# Fitting an antibody Fv to a ribonuclease P protein

The surface covered here is mostly loop, with a helix end along one edge and the chain's N-terminal segment along another. It belongs to the protein component of ribonuclease P from Candidatus Berkelbacteria, and the binder is an antibody Fv. Every structure below is a model, and every reported effect comes from a computed assessment of the interface rather than a measurement.

Target sequence: MLKNIHRLRKSREIQRVFQKGKQTRSQNFIIRYLPSRNQVSRFAFVVGTKVDKRATRRNALKRQMREVVRKNLEKVPAGFDIIIIGNKIPNWPIEQKKIVDELGKLLLSLH

Starting binder: VH: QVQLQQPGAELVKPGASVKLSCKASGYLSAATGIHWVKQRPGHGLEWIGEIFIAYGRINYNEKIQKKATLTADKSSSTAFMQLSSLTSEDSAVYYCARFNYVTQNTVWGAGTTVTVSS VL: DILLTQSPAILSVSPGERVSFSCRASQSVGDLLHWYQQRTNGSPRLLIKYATILESGIPSRFSGSGSGTDFTLSINSVESEDIANYYCQQLYLYPSTFGSGTKLEIK

In silico complex, binder last:
């Protein structure tokens, strides 16, 4: 479980990352990220209805995304506010291995 | 386990510069920063800044901007702090510390005593 | 900047007594507050991380409590080797800050 200190929750802070953050992307994920005054990196996860209309499926993807972040925390640079966005994916559900590999590599590219 | 090596003492003249080293003897992850902390005799601890050797990001305490410059040599796992325009107020022990932002563990060096002769 | 206020400045106790150190933050730091021991001529030594978690190798007589703005370090039975200065540090917002410290003396 991703600890509370690594969770980005305040809507104003999330909006700032959307507005001012840098972006990197892969086939299935978009990451927006912004340096912050918080020393630990914090994460928000976004999966819109364009990805899947079913809330249970969107929440399942969010849980998988959180687990990838949790397992890779030591490889992610500190001091960022980070939004991880599930992109529109034509073949749902996505395999766990593809999530791990693709999102893991994308997280390692932040700087 | 990571150890940090710092030289024990530096004697320097007012107005000069000094470059302090902090050599890490183990693996440093991307989530690990090298912090620099000043302690004047009889005073508490003052955070100067940090550098991430793995990717080069630096964060400074803005209140002491321009006194200290942080650099690193990734190949030798060594962080450096240069102190410029030295005065007697810069006489202090300067610690480096390894801080892991995932585990919150720290390892402190033994500190370098800088003496600015008046 | 987040101000950390430690009180009292000096604690003077007898061996075997329970002692508590207070650290108050000027704004919430969640649980990102750490406690250090610094003996005379020594480097700071991490005792407690995440406000409550005992660092590996630290005697079980040490414990930490609190979250947000109010934090406590406790020693349930003080030993002579515990003579030191004790500092809290927040690692929540840049710049990181330390409390002014509490000196523990043994009567």
């Amino acid at each position: 479980m991703l600890k509370n200190i690594h969770r980005l929750r305040k809507s104003r802070e999330i909006q700032r990352v959307f507005q001012k953050g840098k972006q990197t992307r892969s086939q299935n994920f978009i990451i927006r990220y912004l340096p912050s005054r918080n020393q630990v990196s914090r994460f928000a996860f976004v999966v819109g209805t364009k990805v899947d209309k079913r809330a249970t499926r969107r929440n399942a993807l969010k849980r998988q995304m959180r687990e990838v972040v949790r397992k890779n925390l030591e490889k992610v640079p500190a001091g960022f506010d980070i939004i991880i966005i599930g992109n529109k994916i034509p073949n749902w559900p996505i395999e766990q291995k593809k999530i791990v590999d693709e999102l893991g590599k994308l997280l390692l590219s932040l700087h | 386990q990571v150890q940090l090596q710092q030289p024990g003492a530096e004697l320097v003249k007012p107005g000069a510069s000094v470059k302090l080293s902090c050599k890490a003897s183990g693996y440093l992850s991307a989530a690990t920063g090298i912090h620099w902390v000043k302690q004047r005799p009889g005073h508490g601890l003052e955070w100067i800044g940090e550098i991430f050797i793995a990717y080069g990001r630096i964060n400074y305490n803005e209140k002491i901007q321009k006194k200290a410059t942080l650099t690193a040599d990734k190949s030798s796992s060594t962080a450096f702090m240069q102190l410029s325009s030295l005065t007697s107020e810069d006489s202090a022990v300067y610690y480096c510390a390894r801080f892991n932002y995932v585990t919150q563990n720290t390892v402190w060096g033994a500190g370098t005593t800088v003496t600015v002769s008046s | 900047d987040i101000l950390l206020t430690q009180s009292p400045a000096i604690l003077s106790v007898s061996p075997g007594e329970r002692v508590s150190f207070s650290c108050r933050a000027s704004q919430s730091v969640g649980d990102l507050l750490h406690w250090y021991q610094q003996r005379t001529n020594g480097s700071p030594r991490l005792l407690i991380k995440y406000a409550t978690i005992l660092e590996s190798g630290i005697p079980s007589r040490f414990s930490g409590s609190g979250s947000g703005t109010d934090f406590t370090l406790s020693i349930n039975s003080v030993e002579s080797e515990d003579i030191a200065n004790y500092y809290c540090q927040q690692l929540y917002l840049y710049p990181s800050t330390f409390g002014s410290g509490t000196k523990l003396e043994i009567k």

Binder residues always carry a VH or VL label and are numbered sequentially along each chain; unlabelled residues are the target's. Each variant is built on, and compared with, the best design so far, called the parent sequence.

## CDR-H3 and its neighbouring loops

Problem: Does the VH Tyr101Trp variant represent an improvement in predicted binding?

Solution: Yes, an improvement, and it becomes the parent sequence. The tyrosine hydrogen-bonds to Gln39 and rests against Val40 and Ala78. Tryptophan gives up Gln39 but also reaches His6, Ser41 and Pro77, and hydrogen-bonds to the Val76 backbone. Its larger ring probably bridges these target loops more fully.

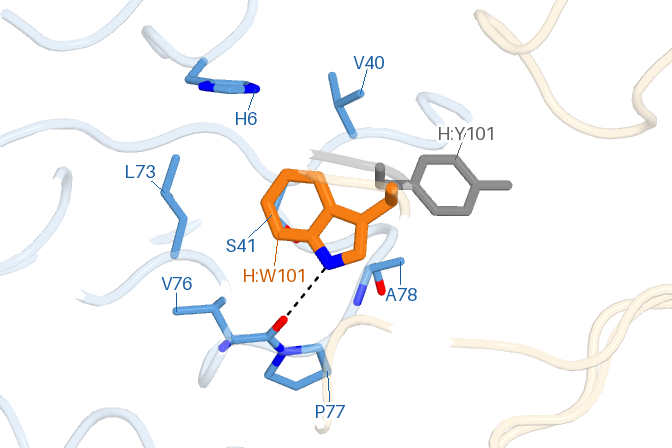
VH Tyr101Trp near Val40, Val76 and Ala78, with the old side chain gray, the new one orange and target residues blue. Each close-up shows one of several predicted models, with close polar atoms joined by dashes; a bond that most other predictions lack is treated as absent in the text.

Problem: How do VH Ser29Gly and VL Leu91Phe, Tyr92Arg and Tyr94Phe together alter modelled recognition of the target?

Solution: Recognition worsens, so the parent sequence stays. VL Arg92 adds a hydrogen bond to Asn38, VL Phe94 keeps the tyrosine's contacts, and VL Phe91 only grazes Gln39. In CDR-H1, glycine loses the serine's hydrogen bond to Glu74, a plausible cost that this variant cannot isolate.

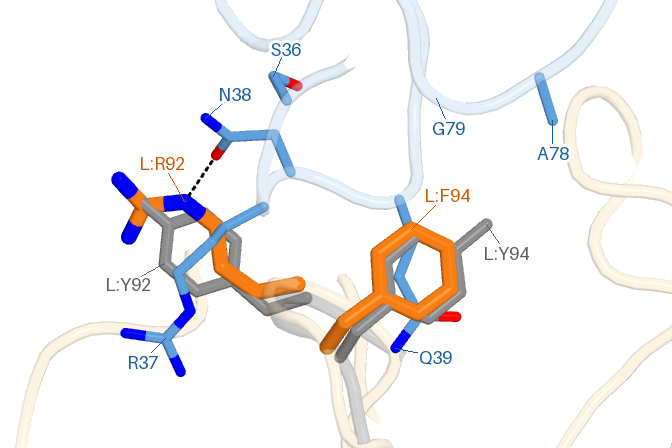
VL Tyr94Phe and Tyr92Arg beside Arg37, Asn38 and Gln39.

Problem: Is pairing VH Ser29Asn with VH Trp101His predicted to be harmful or helpful?

Solution: Helpful, apparently, and both mutations carry forward. Histidine trades the tryptophan's broad reach for Gln39 and Ala78, while asparagine lies against Glu74 without the serine's hydrogen bond. VH Ala30 gains a backbone bond to Glu74 and contact with Pro77, and VL Tyr50 meets Ile5. The surrounding loops may be settling better, though neither mutation can take sole credit.

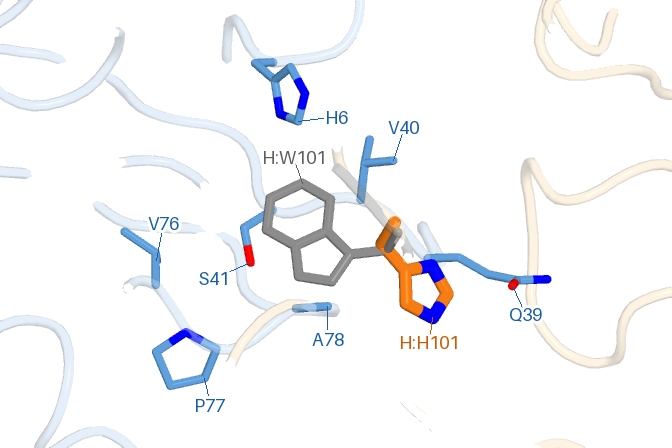
VH Trp101His among Gln39, Val40 and Ala78.

Problem: Does VH His101Met improve predicted binding?

Solution: No, it is a large regression and is dropped. Methionine meets Val40 instead of Gln39 and Ala78. VH Asn100 also loses its hydrogen bond to Glu74, and contacts with Pro77 and Val40 disappear elsewhere. A flat ring with a polar group seems to seat CDR-H3 better than a flexible, nonpolar chain.

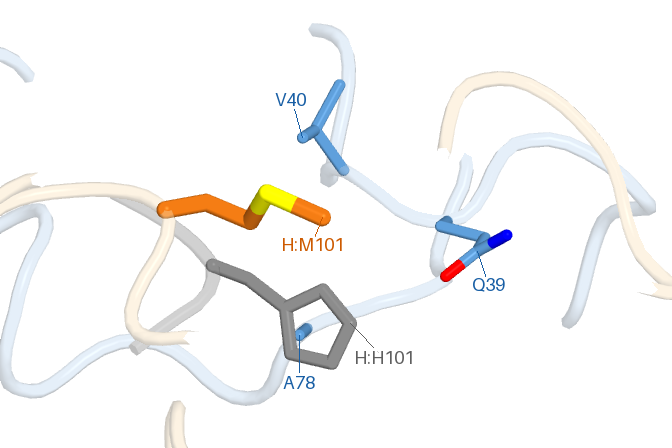
VH His101Met with Gln39, Val40 and Ala78.

## The VL face, from Lys3 to Val40

Problem: How does VL Leu91Ile alter modelled recognition?

Solution: Recognition is essentially unchanged, and the parent sequence stands. This CDR-L3 leucine leans on Gln39, whereas isoleucine hardly reaches it, and VL Leu32 loses Val40. Neither contact appears decisive.

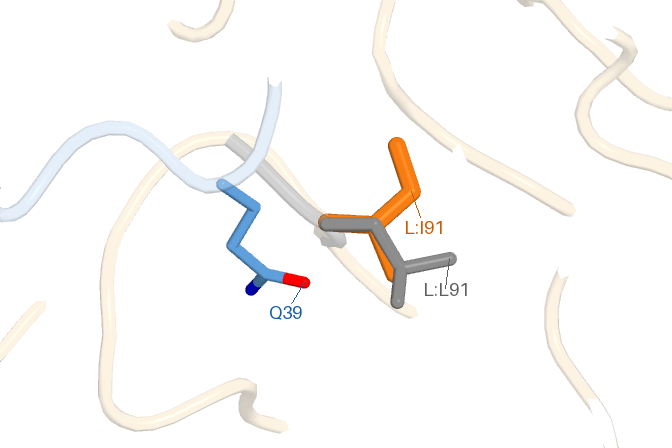
VL Leu91Ile next to Gln39.

Problem: Are VL Leu32Pro and Ser96Arg together predicted to be harmful or helpful?

Solution: Very harmful, apparently, and both are discarded. The CDR-L1 leucine covers hydrophobic Ile5 and Val40, and the serine just brushes Gln39. The variant yields no reliable bound structure, so its contacts are unknown. Proline could distort its loop, or arginine could crowd a small space.

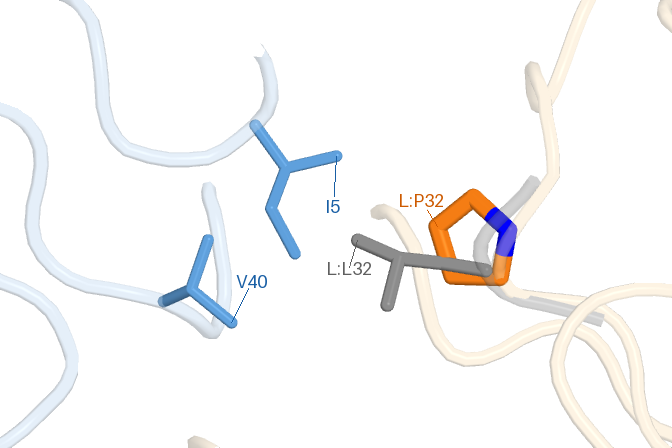
VL Leu32Pro with Ile5 and Val40.

Problem: Does the VL Tyr92Asn and Tyr94Thr variant improve predicted binding?

Solution: No, it is a large regression, so both tyrosines stay. Backbone bonds to Gln39 and Arg37 survive, but threonine loses the ring's packing along Arg37, Asn38 and Gln39. VH Arg57 also slips off Phe80, and VL Leu91 off Gln39. Backbone pairing probably needs side-chain cover here, though VL Asn92 may share the blame.

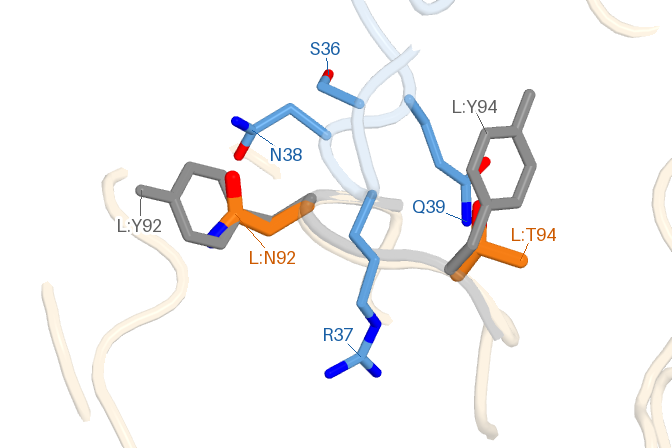
VL Tyr94Thr and Tyr92Asn along Arg37, Asn38 and Gln39.

Problem: How does VL Leu91Lys change modelled recognition?

Solution: It stays about the same, and lysine is not kept. Like leucine, it rests on Gln39, presumably through its hydrocarbon stem, while VL Leu32 again loses Val40. The position seems to tolerate a charge.

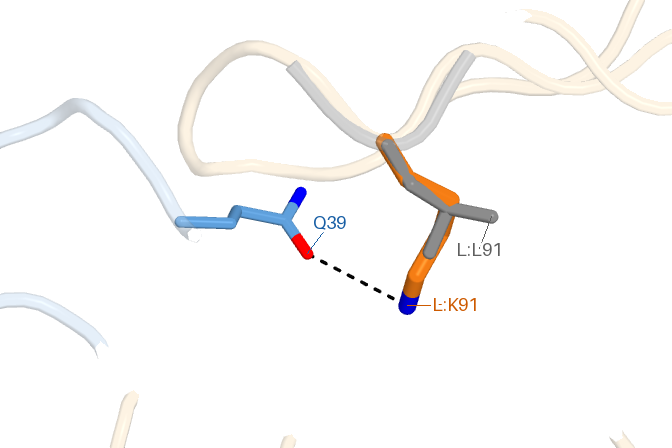
VL Leu91Lys beside Gln39.

Problem: Is combining VL Leu32Tyr and Tyr50Ser predicted to harm or help?

Solution: Neither, apparently, so the parent sequence remains. VL Tyr32 still covers Ile5 and Val40, but serine in CDR-L2 abandons Lys3 and Ile5. VL Leu91 leaves Gln39, while VH His101 gains a hydrogen bond to that residue's backbone. Gains and losses may cancel.

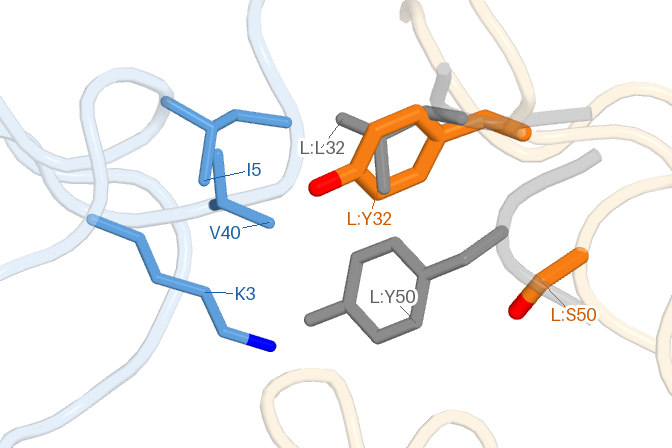
VL Leu32Tyr and Tyr50Ser near Lys3, Ile5 and Val40.

## The Glu74 to Phe80 stretch and the loop beside it

Problem: Does the VH Ala31His and Arg57Ser variant improve predicted binding?

Solution: No, it is a large regression and is set aside. The CDR-H2 arginine hydrogen-bonds to the backbone of Ala78 and Gly79 and lies against Phe80; the much shorter serine holds none of them. Histidine still engages Glu74, but VH Asn29 and VH Ala30 lose their hold on it. Either mutation could be responsible.

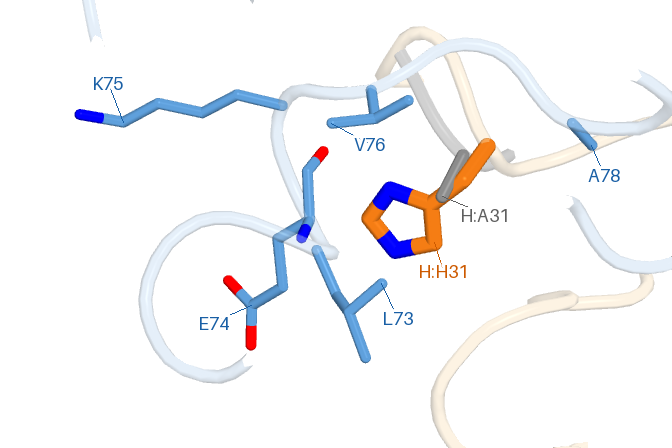
VH Ala31His near Leu73, Glu74 and Lys75.

Problem: How does VH Phe52Tyr alter modelled recognition?

Solution: Recognition worsens, and phenylalanine stays. Both rings sit on Ala78. With tyrosine, VH His101 gains a bond to the Val76 backbone, but VH Asn29 and VH Ala30 let go of Glu74, and the latter of Pro77. The added hydroxyl may shift the fit at CDR-H1's expense.

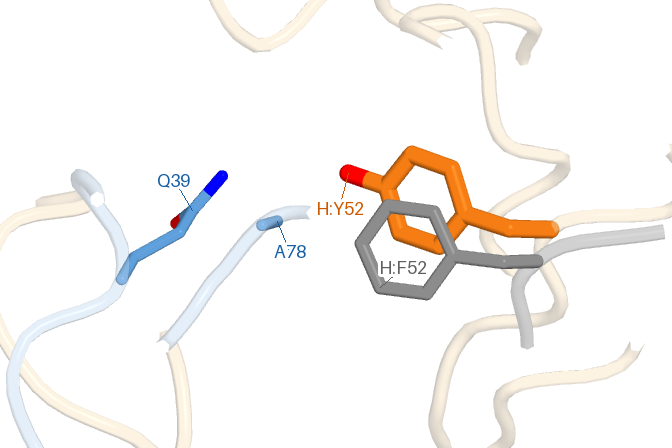
VH Phe52Tyr with Gln39 and Ala78.

Problem: Are VL Leu91Arg, Leu93Phe, Tyr94Phe and Ser96Tyr together predicted to be harmful or helpful?

Solution: Very harmful, apparently, and none is retained. The parent's CDR-L3 follows Arg37 through Gln39 closely, but this variant cannot be placed on the target with confidence. The added bulk may overfill the site, though no contacts are available to confirm it.

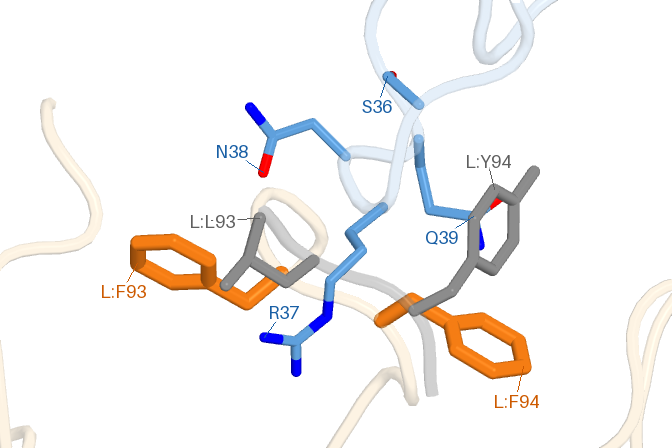
VL Tyr94Phe and Leu93Phe by Arg37, Asn38 and Gln39.

Problem: Does combining VH Asn29Glu, Tyr55Trp and His101Ile with VL Tyr50Asp improve predicted binding?

Solution: No, it is a large regression, and the parent sequence holds. The original residues meet Glu74, Pro77, Ala78, Gln39, Lys3 and Ile5, whereas the variant has no dependable binding geometry. Repulsion between VH Glu29 and Glu74 is one possible cause; losing the ring at VH position 101 is another.

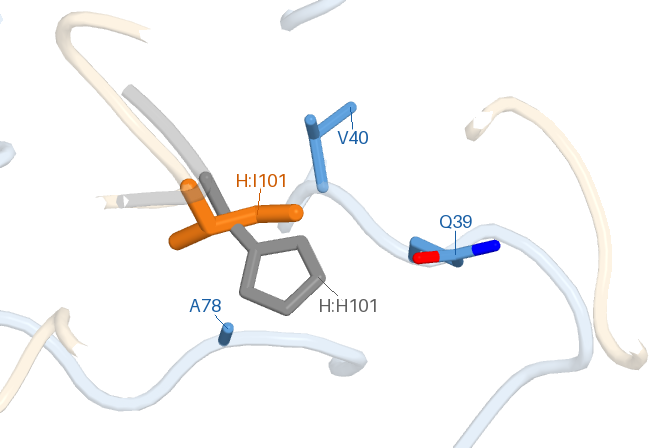
VH His101Ile with Gln39, Val40 and Ala78.

## CDR-H1 and the interface rim

Problem: How do VH Ala30Lys and VL Gly30Gln alter modelled recognition?

Solution: Recognition improves, giving a new parent sequence. Lysine keeps the alanine's contacts with Lys75 and Pro77, gives up Glu74 and Val76, and hydrogen-bonds to the backbone of Leu108 and Leu110. Exposed carbonyls at a helix end suit a positive side chain. That is a likely source of the gain, but glutamine, newly skimming Asn4 and Ile5, may contribute.

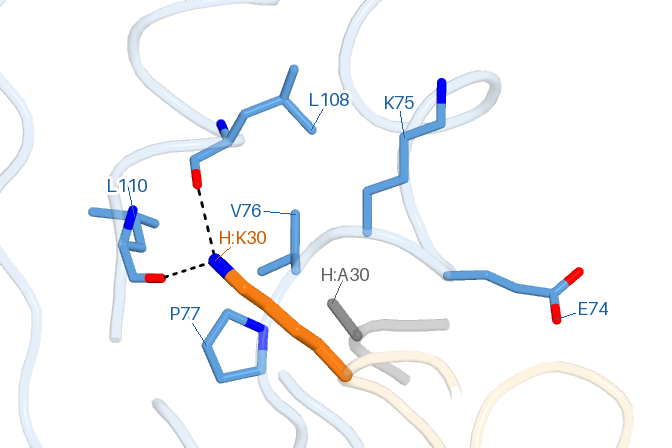
VH Ala30Lys among Lys75, Pro77, Leu108 and Leu110.

Problem: Are VH Lys30Arg and Ala54Val, with VL Leu91Gly and Tyr92Asp, predicted to be harmful or helpful?

Solution: Neither, apparently, and the parent sequence is kept. Arginine retains the Leu110 bond and swaps Leu108 for the backbone of Glu74 and Lys75. Valine, like alanine, stays off the target, and glycine loosens contact with Gln39. Aspartate preserves the backbone bond to Gln39, suggesting that VL position 92 needs no ring.

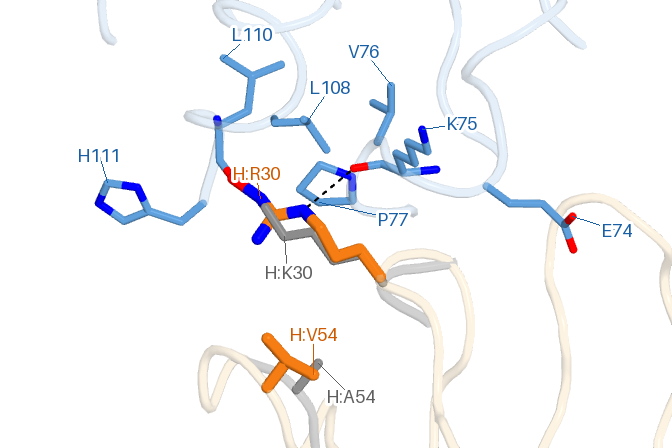
VH Lys30Arg and Ala54Val, shown with Glu74, Lys75 and Leu110.

Problem: Does the VH Leu28Ile and VL Asp31Asn variant improve predicted binding?

Solution: No; predicted binding is neither better nor worse, and the variant is not adopted. Neither side chain at VH position 28 engages the target steadily. Asparagine, like aspartate, only brushes Ile5, so that charge seems unimportant.

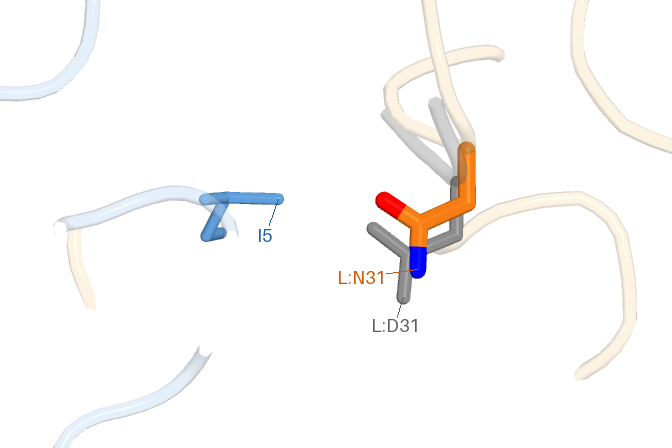
VL Asp31Asn near Ile5.

Problem: How do VH Ala54Pro and Gln104Met alter modelled recognition?

Solution: It is effectively unchanged, as is the parent sequence. Proline stays clear of the target, as alanine does, and methionine in CDR-H3 keeps the glutamine's faint contact with Val40.

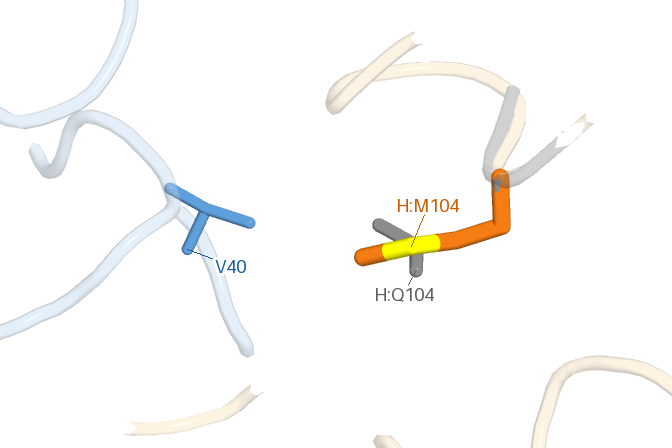
VH Gln104Met beside Val40.

Problem: Are VH Leu28Ile, Ala54Pro and Gln104Met, together with VL Leu91Gly, predicted to be harmful or helpful?

Solution: Helpful, apparently, and all are kept, although each also appears in an earlier neutral variant. Isoleucine and proline make no lasting target contact, methionine now grazes Ile5 as well as Val40, and glycine eases away from Gln39. These contacts do not explain the gain.

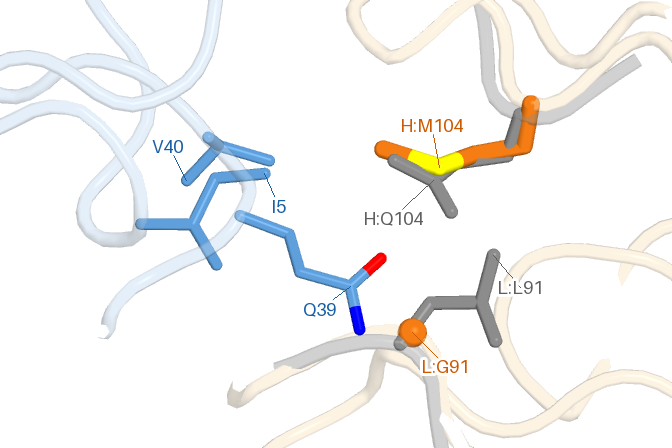
VH Gln104Met and VL Leu91Gly with Ile5, Gln39 and Val40.

## What this surface wants

That last variant is the best overall, with a confidently modelled interface and far better predicted binding than the start. It carries VH Leu28Ile, Ser29Asn, Ala30Lys, Ala54Pro, Tyr101His and Gln104Met, plus VL Gly30Gln and Leu91Gly.

Final binder: VH: QVQLQQPGAELVKPGASVKLSCKASGYINKATGIHWVKQRPGHGLEWIGEIFIPYGRINYNEKIQKKATLTADKSSSTAFMQLSSLTSEDSAVYYCARFNHVTMNTVWGAGTTVTVSS VL: DILLTQSPAILSVSPGERVSFSCRASQSVQDLLHWYQQRTNGSPRLLIKYATILESGIPSRFSGSGSGTDFTLSINSVESEDIANYYCQQGYLYPSTFGSGTKLEIK

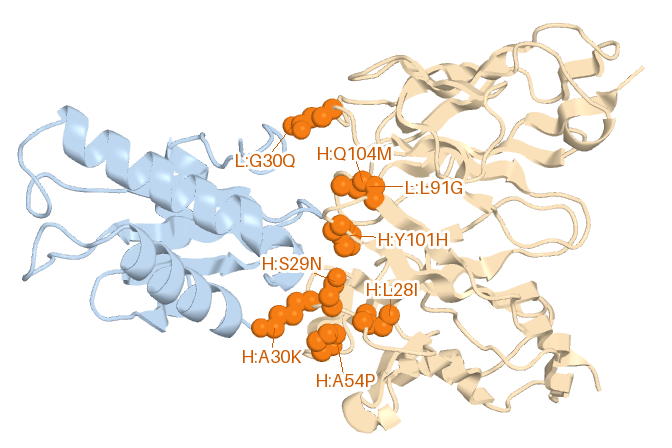
The final complex, with the target pale blue, the binder pale orange and side chains that differ from the start as orange spheres.

On VH, the predictions favor neutral hydrogen-bond donors facing Glu74, as VH Asn29 and VH Asn100 do in the final model, with VH Val102 against Leu73. They favor a long, positive side chain at VH position 30 for the helix end, and a polar aromatic ring at VH position 101. Along Pro77 to Phe80, they support keeping VH Phe52, VH Tyr55 and VH Arg57.

On VL, they favor backbone pairing from positions 92 to 94 with the Arg37 to Gln39 loop, a ring at position 94, and leucine or a similar hydrophobic cover at position 32 for Ile5 and Val40. VL position 91 accepts varied side chains.

They argue directly against VH Met101 and VH Tyr52. Less certainly, because these come with other mutations, they discourage shortening VH Arg57, enlarging VH Ala31, placing an acid beside Glu74, putting proline at VL position 32 and crowding CDR-L3 around VL Ser96.